Changing a minibinder against a Rhodothermus marinus VapC toxin

The binder covers a surface of neighbouring helices, the loops that follow them and the start of a strand, where hydrophobic side chains lie among charged ones. This surface belongs to a VapC family toxin from a type II toxin-antitoxin system of Rhodothermus marinus.

Target sequence: MPERYLLDTHVLLWVLFDPERIPERVRERLIDPHFEVYFSAASVWEIAIKAQIGRLKLTLDLNAIVEAAKHSGFEPLAIHTEHAAKIVDLPLHHRDPFDRILVAQAIVEKARLLTADSALIKCQNVELI

Starting binder, a helical design of 88 residues: YKRLKRILKRIFKEIRANPKLDTILLLRPVANAIHAIEVAEARGEISDEDEAAIADATRRAVESMEFAIEHFDVDKAKVEEDAAALLQ

A model of the two together, with the target as the first chain:
């Protein structure tokens, strides 16, 4: 069974724009073709919102960012109703809705969500980088 | 496919050796292309699906190189040479 990773929004951006923030251990896994690596439509949506409201400066068009991720061998992951429904099983917190859907997707897809946010470590299927 | 794999492995080593090129963005698609060839070789016969997978992975490697030339501070001449080698 192939091991599967789901990049959180910051890790996706770091892989593309600030690779020094990625620990060498994680970097080698993301290069290794035996690992399936996904990025979520939720992350693209989060980036779009933050750019629109001025909380994130994009040096490239968002569509170009999505294509770069795809050409790098990362697979886009759509949000399905099963992913959304899974949110009800997550612990009740005042958490960012984007984080909640990413954790839900990781659980449903049997993937590990790669994140630097230590607040998520208590969730299922989360790997702190 | 033997020649393509040799070219891909040479490119992988060159990218890894150059700090300005040594990125996941460039290395992963090249590694995927090598892997696709190795899977086909291990099977002993190359199916239509194997050929499609190899072509797709190689195309993604070229597209990633083109993106890097346009948007990142890379050795453009070297990356262009690598991309051209893959298109032959």
């Amino acid at each position: 069974m192939p091991e599967r990773y789901l990049l959180d929004t910051h890790v996706l951006l770091w892989v593309l724009f600030d690779p020094e923030r990625i620990p060498e251990r994680v970097r080698e896994r993301l290069i290794d073709p035996h690992f399936e690596v996904y990025f979520s439509a939720a992350s693209v949506w989060e980036i779009a919102i933050k750019a629109q409201i001025g909380r994130l400066k994009l040096t490239l068009d968002l569509n170009a960012i999505v294509e770069a991720a795809k050409h790098s061998g990362f697979e886009p992951l759509a949000i399905h109703t099963e992913h959304a429904a899974k949110i009800v099983d997550l612990p009740l917190h005042h958490r960012d809705p984007f984080d909640r859907i990413l954790v839900a997707q990781a659980i449903v897809e049997k993937a590990r969500l790669l994140t630097a946010d230590s607040a998520l470590i208590k969730c299922q299927n989360v790997e702190l980088i | 496919y033997k020649r393509l794999k040799r070219i891909l492995k040479r490119i992988f080593k060159e990218i890894r050796a150059n700090p300005k090129l040594d990125t996941i963005l460039l290395l992963r698609p090249v590694a995927n292309a090598i892997h696709a060839i190795e899977v086909a070789e291990a099977r002993g016969e190359i199916s239509d699906e194997d050929e499609a997978a190899i072509a797709d992975a190689t195309r993604r490697a070229v597209e990633s190189m083109e993106f890097a030339i346009e948007h990142f501070d890379v050795d453009k001449a070297k990356v262009e040479e690598d991309a051209a080698a893959l298109l032959q």

All structures and effects here come from comparing computed predictions, and none is measured. Each trial changes the reference, meaning the best design so far. Changes always refer to binder residues.

Trial 1. R28E/P29E alters the binder's second helix. R28 hydrogen-bonds to the backbone of target L30, D32, F35 and G73 and packs against I31, V37, S72, G73 and F74, while binder P29 rests on target S72. In terms of predicted binding, the pair is a large step backward from the reference. No reliable pose emerges. Glutamate cannot donate hydrogen bonds to backbone carbonyls as arginine can, which may explain the loss.

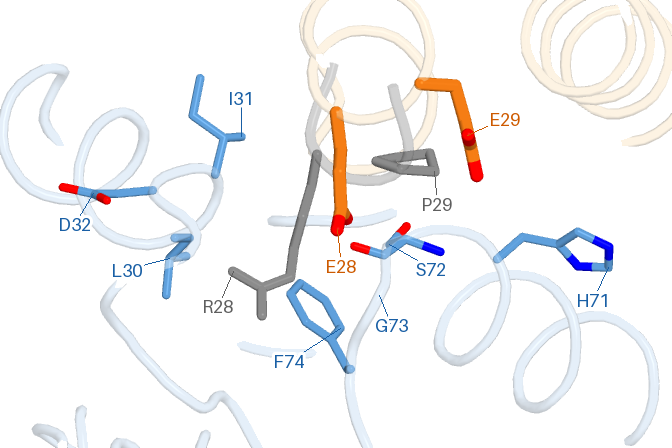
R28E/P29E near target L30, I31, D32 and S72, with old side chains gray, new ones orange and target residues blue. Throughout, dashed lines are the polar contacts of just the one model drawn; some don't hold up in repeat predictions, and the text doesn't count them.

Trial 2. D22A/R28M replaces that arginine along with D22, which makes a salt bridge and a backbone hydrogen bond with target R27. The predicted effect on binding is a large decrease. The binder shifts, A22 only grazes target P19, and M28 lies against target I31, P33 and S72 without hydrogen bonds. Hydrophobic packing seems a poor substitute for the lost polar contacts.

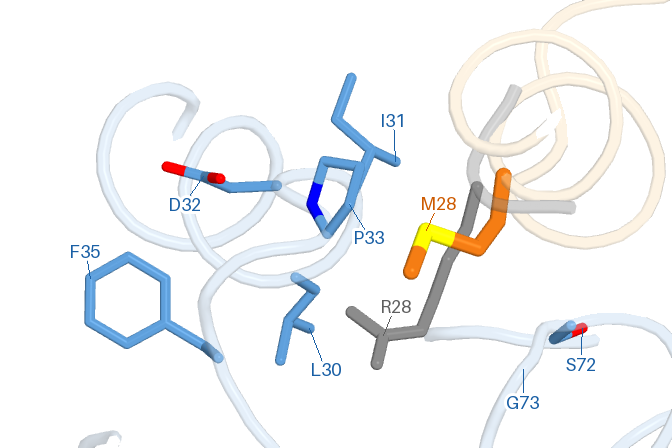
R28M beside target I31, P33 and S72.

Trial 3. I24T/S64A changes I24, which packs against target V15, R27, L30, I31 and F74, and S64, which touches target H71. With these introduced, the predicted verdict is an improvement, and this design becomes the reference. T24 has no consistent contact, A64 still meets target H71, and binder R60 and E63 lose polar contacts. Binder F67 gains target E67 and H71, and binder F72 gains L60. Alanine favors helices and may let the third helix settle better, though neither change is isolated.

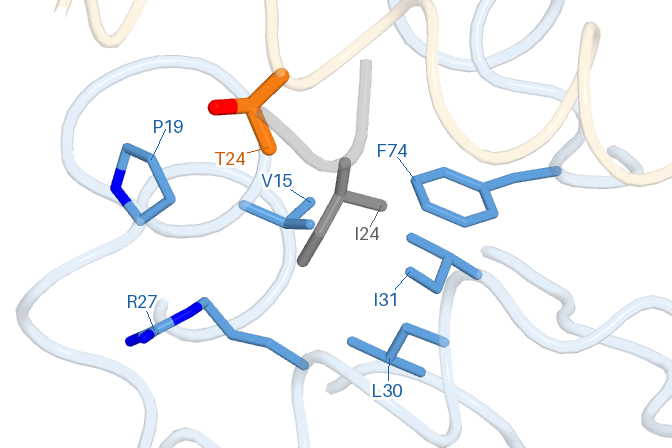
I24T among target V15, L30, I31 and F74.

Trial 4. L21M/R28F changes a loop leucine with no lasting target contact and the arginine that bonds to the target backbone. For predicted binding, this is a major setback. The binder has no dependable placement, plausibly because a rigid aromatic ring offers none of arginine's hydrogen bonds.

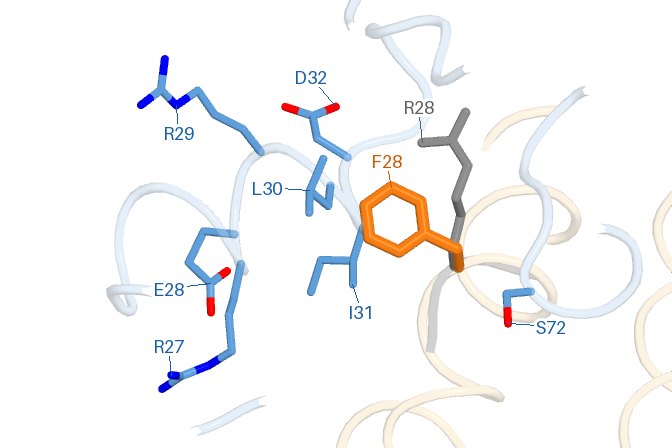
R28F laid onto the earlier design's pose, near target L30, I31, D32 and S72.

Trial 5. L27M/P29Y changes L27, which lies against target I31, and P29, against target S72. Predicted binding falls sharply. M27 keeps its partner, Y29 meets target H71 and G73, and binder R28 loses its packing on target V37. The bulky tyrosine may disturb the seating of the arginine next to it.

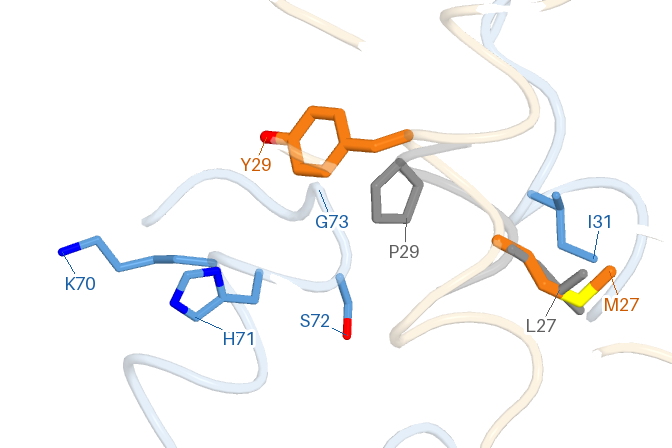
P29Y and L27M near target I31, H71, S72 and G73.

Trial 6. N32M/D82F changes N32, which only brushes target P33, and D82, in the fourth helix and without steady target contact. With both in place, binding is predicted to improve, so the new reference carries I24T/N32M/S64A/D82F. M32 packs against target P33, a reasonable match of nonpolar groups. F82 makes no steady contact either, so any contribution from it is presumably indirect.

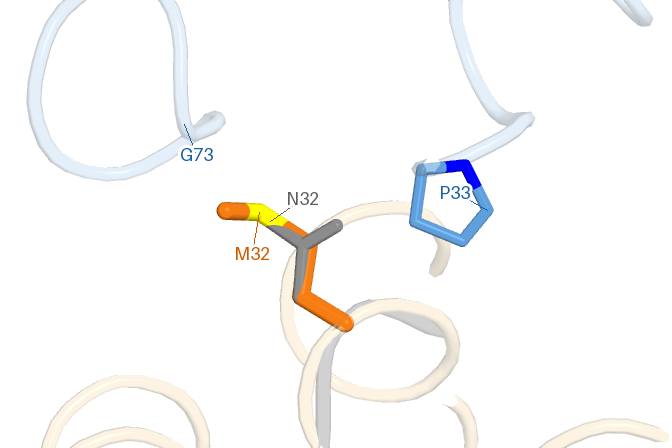
N32M beside target P33 and G73.

Trial 7. L25K/E63D changes L25, now resting on target H71, and E63, which just grazes the same histidine. In terms of predicted binding, this is a step backward. K25 turns to target L16, packing against it and bonding to its backbone, while D63 remains marginal. The salt bridges from binder R16 to target E24 and binder D22 to target R27 disappear, probably outweighing the new bond.

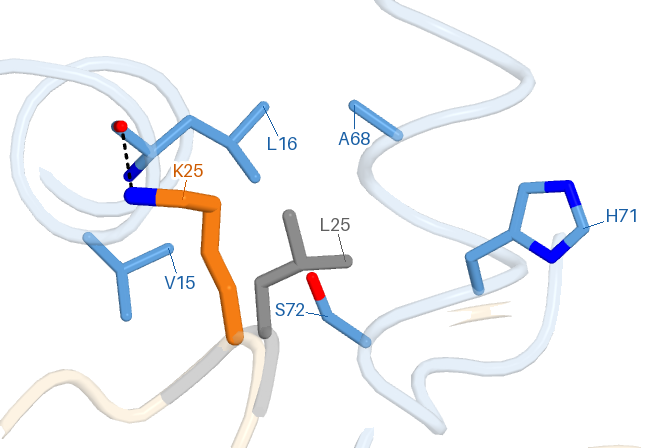
L25K near target L16, H71 and S72.

Trial 8. R16N/L27I changes R16, which forms salt bridges with target E24 and E28 but sits near the like-charged R27, and L27, which touches target I31. The computed effect on binding is a steep decrease. N16 hydrogen-bonds to target R27 and I27 retains target I31, but binder M32 loses target P33. Relieving the repulsion apparently does not pay for the salt bridges, although the branched isoleucine may also cost something.

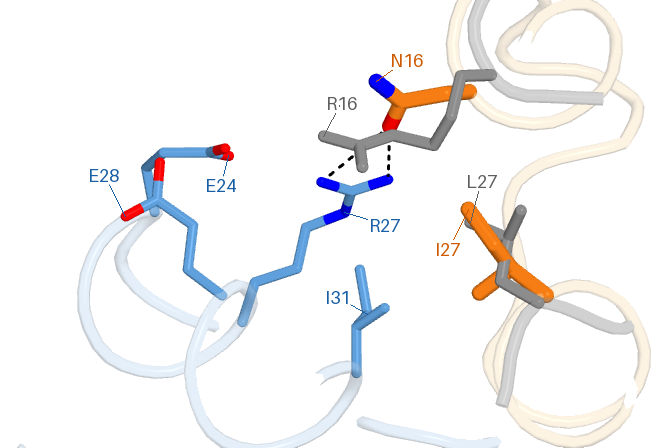
R16N and L27I with target E24, R27, E28 and I31.

Trial 9. E63P/F67Y changes E63, at the fringe of target H71, and F67, which packs against target A64, E67, A68 and H71. If these are introduced, the predicted verdict is severe impairment. The pose moves, P63 touches target H71, and Y67 has no stable contact. Proline may distort the third helix, and the added hydroxyl may fit poorly against the target's alanines.

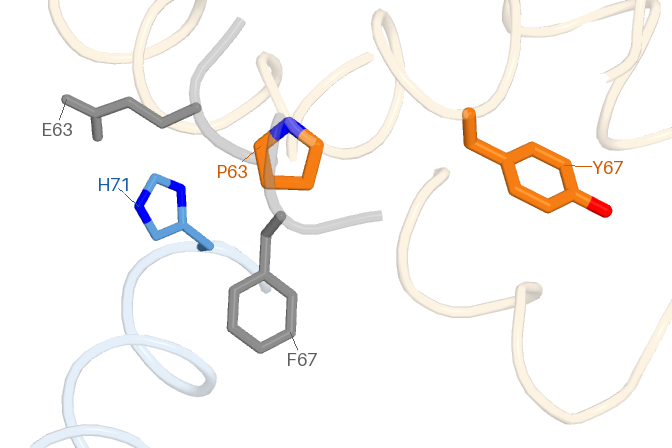
F67Y and E63P near target H71, with the old binder laid onto the new pose.

Trial 10. E63Q/A64K changes the same glutamate and A64, which sits against target H71. Predicted binding ends up far behind the reference. Q63 packs on target H71 and K64 hydrogen-bonds to target S72, but the binder moves and loses its salt bridges to target E24 and R27, despite gaining one to E75. A long side chain at 64 may not fit the original arrangement.

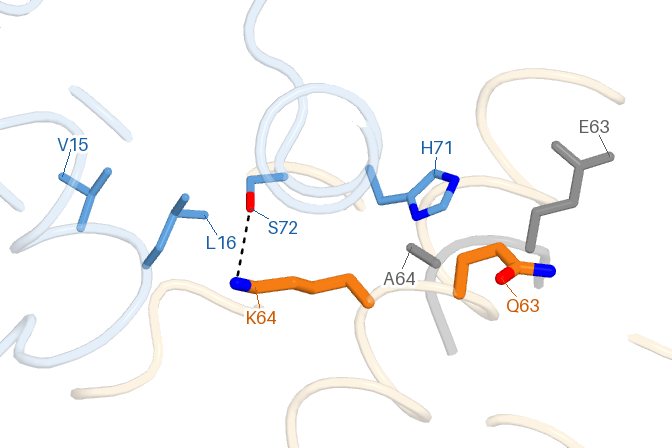
A64K and E63Q near target H71 and S72.

Trial 11. T24I/M32N restores two starting residues. In the reference, T24 now contacts target V15 and F74, and M32 contacts target P33. The prediction shows essentially no change in binding, and the reference stays. I24 regains its broader packing, while N32 barely reaches target P33. Since this variant differs from the start only by S64A/D82F, that pair appears sufficient for the predicted gain so far.

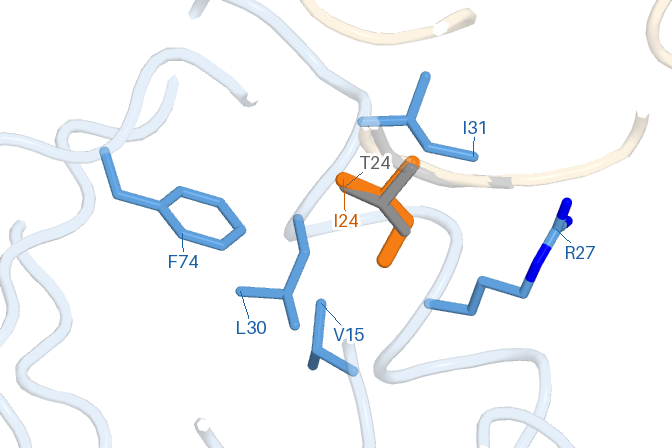
T24I among target V15, R27, L30, I31 and F74.

Trial 12. R28T/A31V changes the backbone-bonding arginine and A31, which lies against target P33. With these introduced, binding is expected to be much impaired. V31 keeps target P33, but T28 reaches only target S72, packing there and bonding to its backbone. Threonine is probably too short to span the target's loops as arginine does.

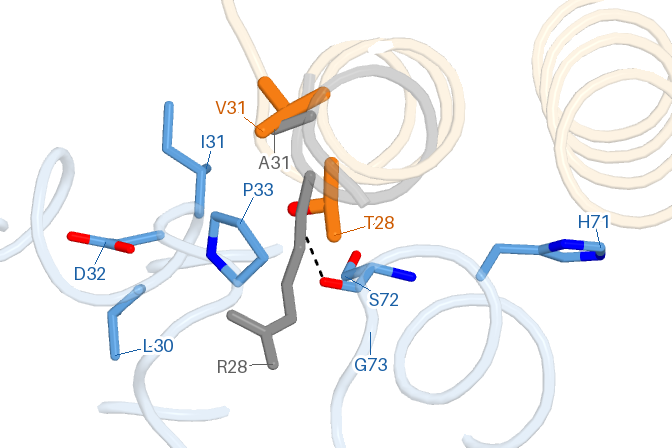
R28T and A31V near target I31, P33, S72 and G73.

Trial 13. F12Y/A64Q changes F12, against target I31, and A64, against target H71. In terms of predicted binding, this is a long step backward. Y12 keeps its contact, and Q64 adds hydrogen bonds to target S72 and the A68 backbone. However, binder L25 and F67 both lose target H71. As with lysine, a larger residue at 64 may displace useful packing, though Y12 could share the cost.

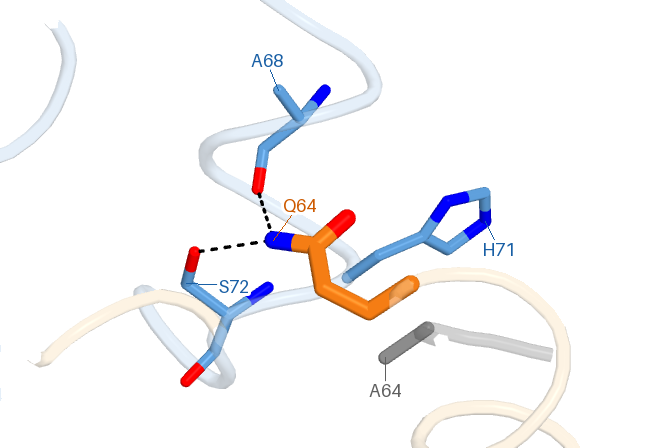
A64Q beside target A68, H71 and S72.

Trial 14. R28A/P29E changes the arginine bonded to the target's loops and the proline resting on target S72. The predicted result is a large drop in binding. No trustworthy pose is found. Alanine removes nearly all of the arginine side chain, a likely cause, but E29 is also present, as in trial 1.

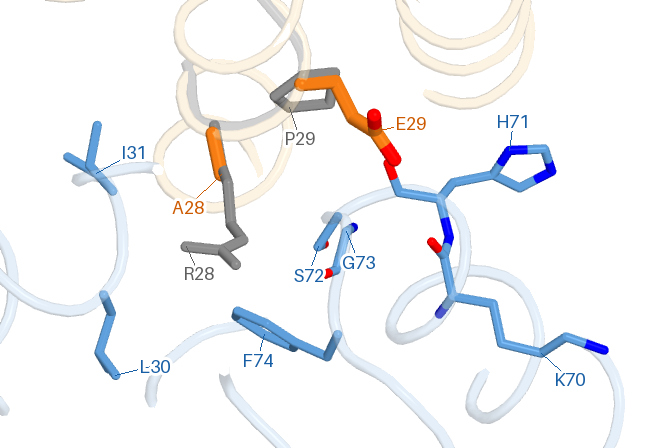
R28A/P29E laid onto the earlier design's pose, near target L30, I31, S72 and G73.

Trial 15. H35R/F72Y changes H35, which touches target P33 and H34, and F72, which touches target F17, L60 and A68. With both introduced, predicted binding is about the same, so neither is kept. R35 retains only target P33, while Y72 keeps target F17 and hydrogen-bonds to the L16 backbone. The new bond may offset the lost packing.

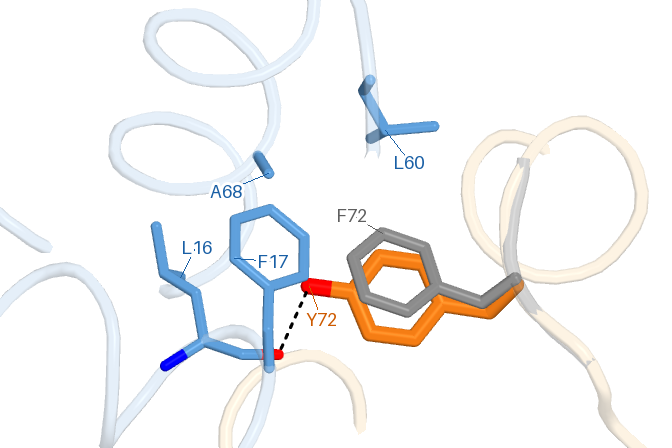
F72Y with target L16, F17, L60 and A68.

Trial 16. A31L/F67W enlarges A31, on target P33, and F67, on target A64, E67, A68 and H71. In predicted binding, the pair falls short of the reference. W67 keeps the same partners and L31 adds target I31, but binder F12 loses target I31 and binder H71 loses target L60. The extra bulk seems to push neighbours off the surface.

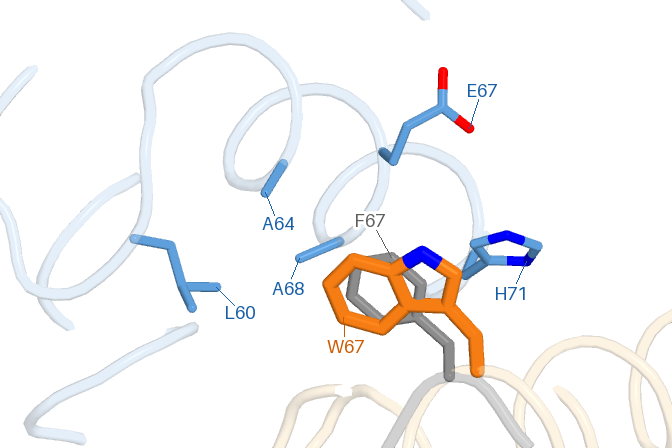
F67W against target A64, E67, A68 and H71.

Trial 17. L25W/E63S changes L25, which packs against target H71, and E63, which scarcely reaches it. The modelled effect on binding is a large decrease. W25 contacts target L16 and makes a backbone hydrogen bond with S72, and S63 touches target H71. Binder R28 loses its packing on target S72, and binder T24 trades target F74 for L30 and I31, suggesting that the large ring unsettles the second helix.

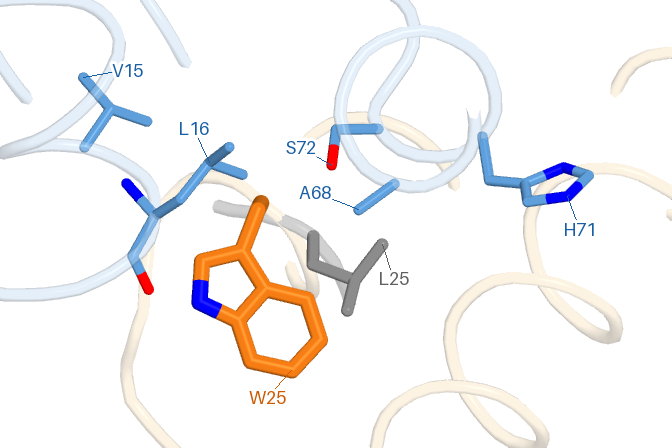
L25W near target L16, H71 and S72.

Trial 18. L25Y/M32Y puts tyrosines in place of L25, on target H71, and M32, on target P33. If these are introduced, the predicted verdict is strong impairment. Y25 packs against target A68, H71 and S72, and Y32 keeps target P33. The contacts do not explain this loss.

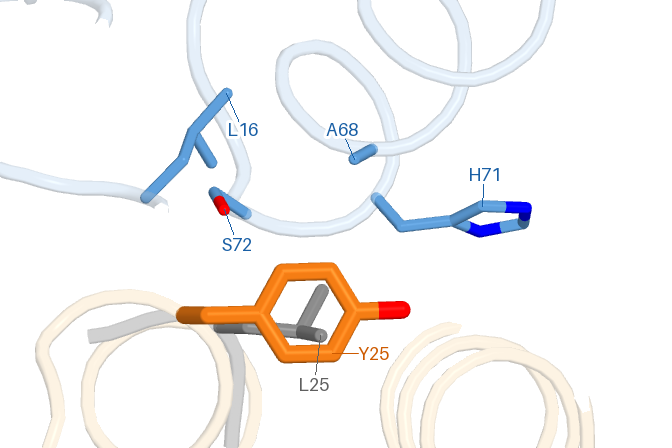
L25Y near target A68, H71 and S72.

The best design overall is the one from trial 6, carrying I24T/N32M/S64A/D82F. It is predicted to bind far better than the start, with a confidently modelled interface.

Final sequence: YKRLKRILKRIFKEIRANPKLDTTLLLRPVAMAIHAIEVAEARGEISDEDEAAIADATRRAVEAMEFAIEHFDVDKAKVEEFAAALLQ

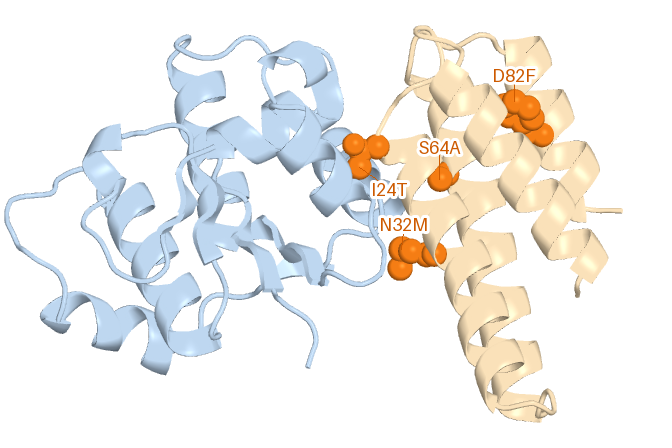
The whole final complex, with the target pale blue, the binder pale orange and side chains that differ from the start as orange spheres.

The predictions favor an interface built around binder R28, long enough to pack between the target's loops and able to donate hydrogen bonds to their backbone. Every design lacking it fares far worse, although it is never changed alone. They also favor keeping binder R16 opposite target E24 and E28, and binder D22 opposite target R27.

Around these polar contacts, the predictions favor nonpolar side chains that fit closely: binder F12 and L27 on target I31, L25 and A64 on target H71, P29 on target S72, A31 on target P33, and F67 along the target helix bearing A64 and A68. Binder positions 24, 32, 35 and 72 appear more tolerant, at least in the pairs tried. F82 is retained, though no target contact explains its role.

The predictions argue against long side chains at binder position 64, lysine or large rings at 25, glutamate or tyrosine at 29, proline within the third helix, and added bulk at 67. These cautions all rest on paired changes, but they share a lesson: on this surface, a new contact often comes at the expense of an existing one.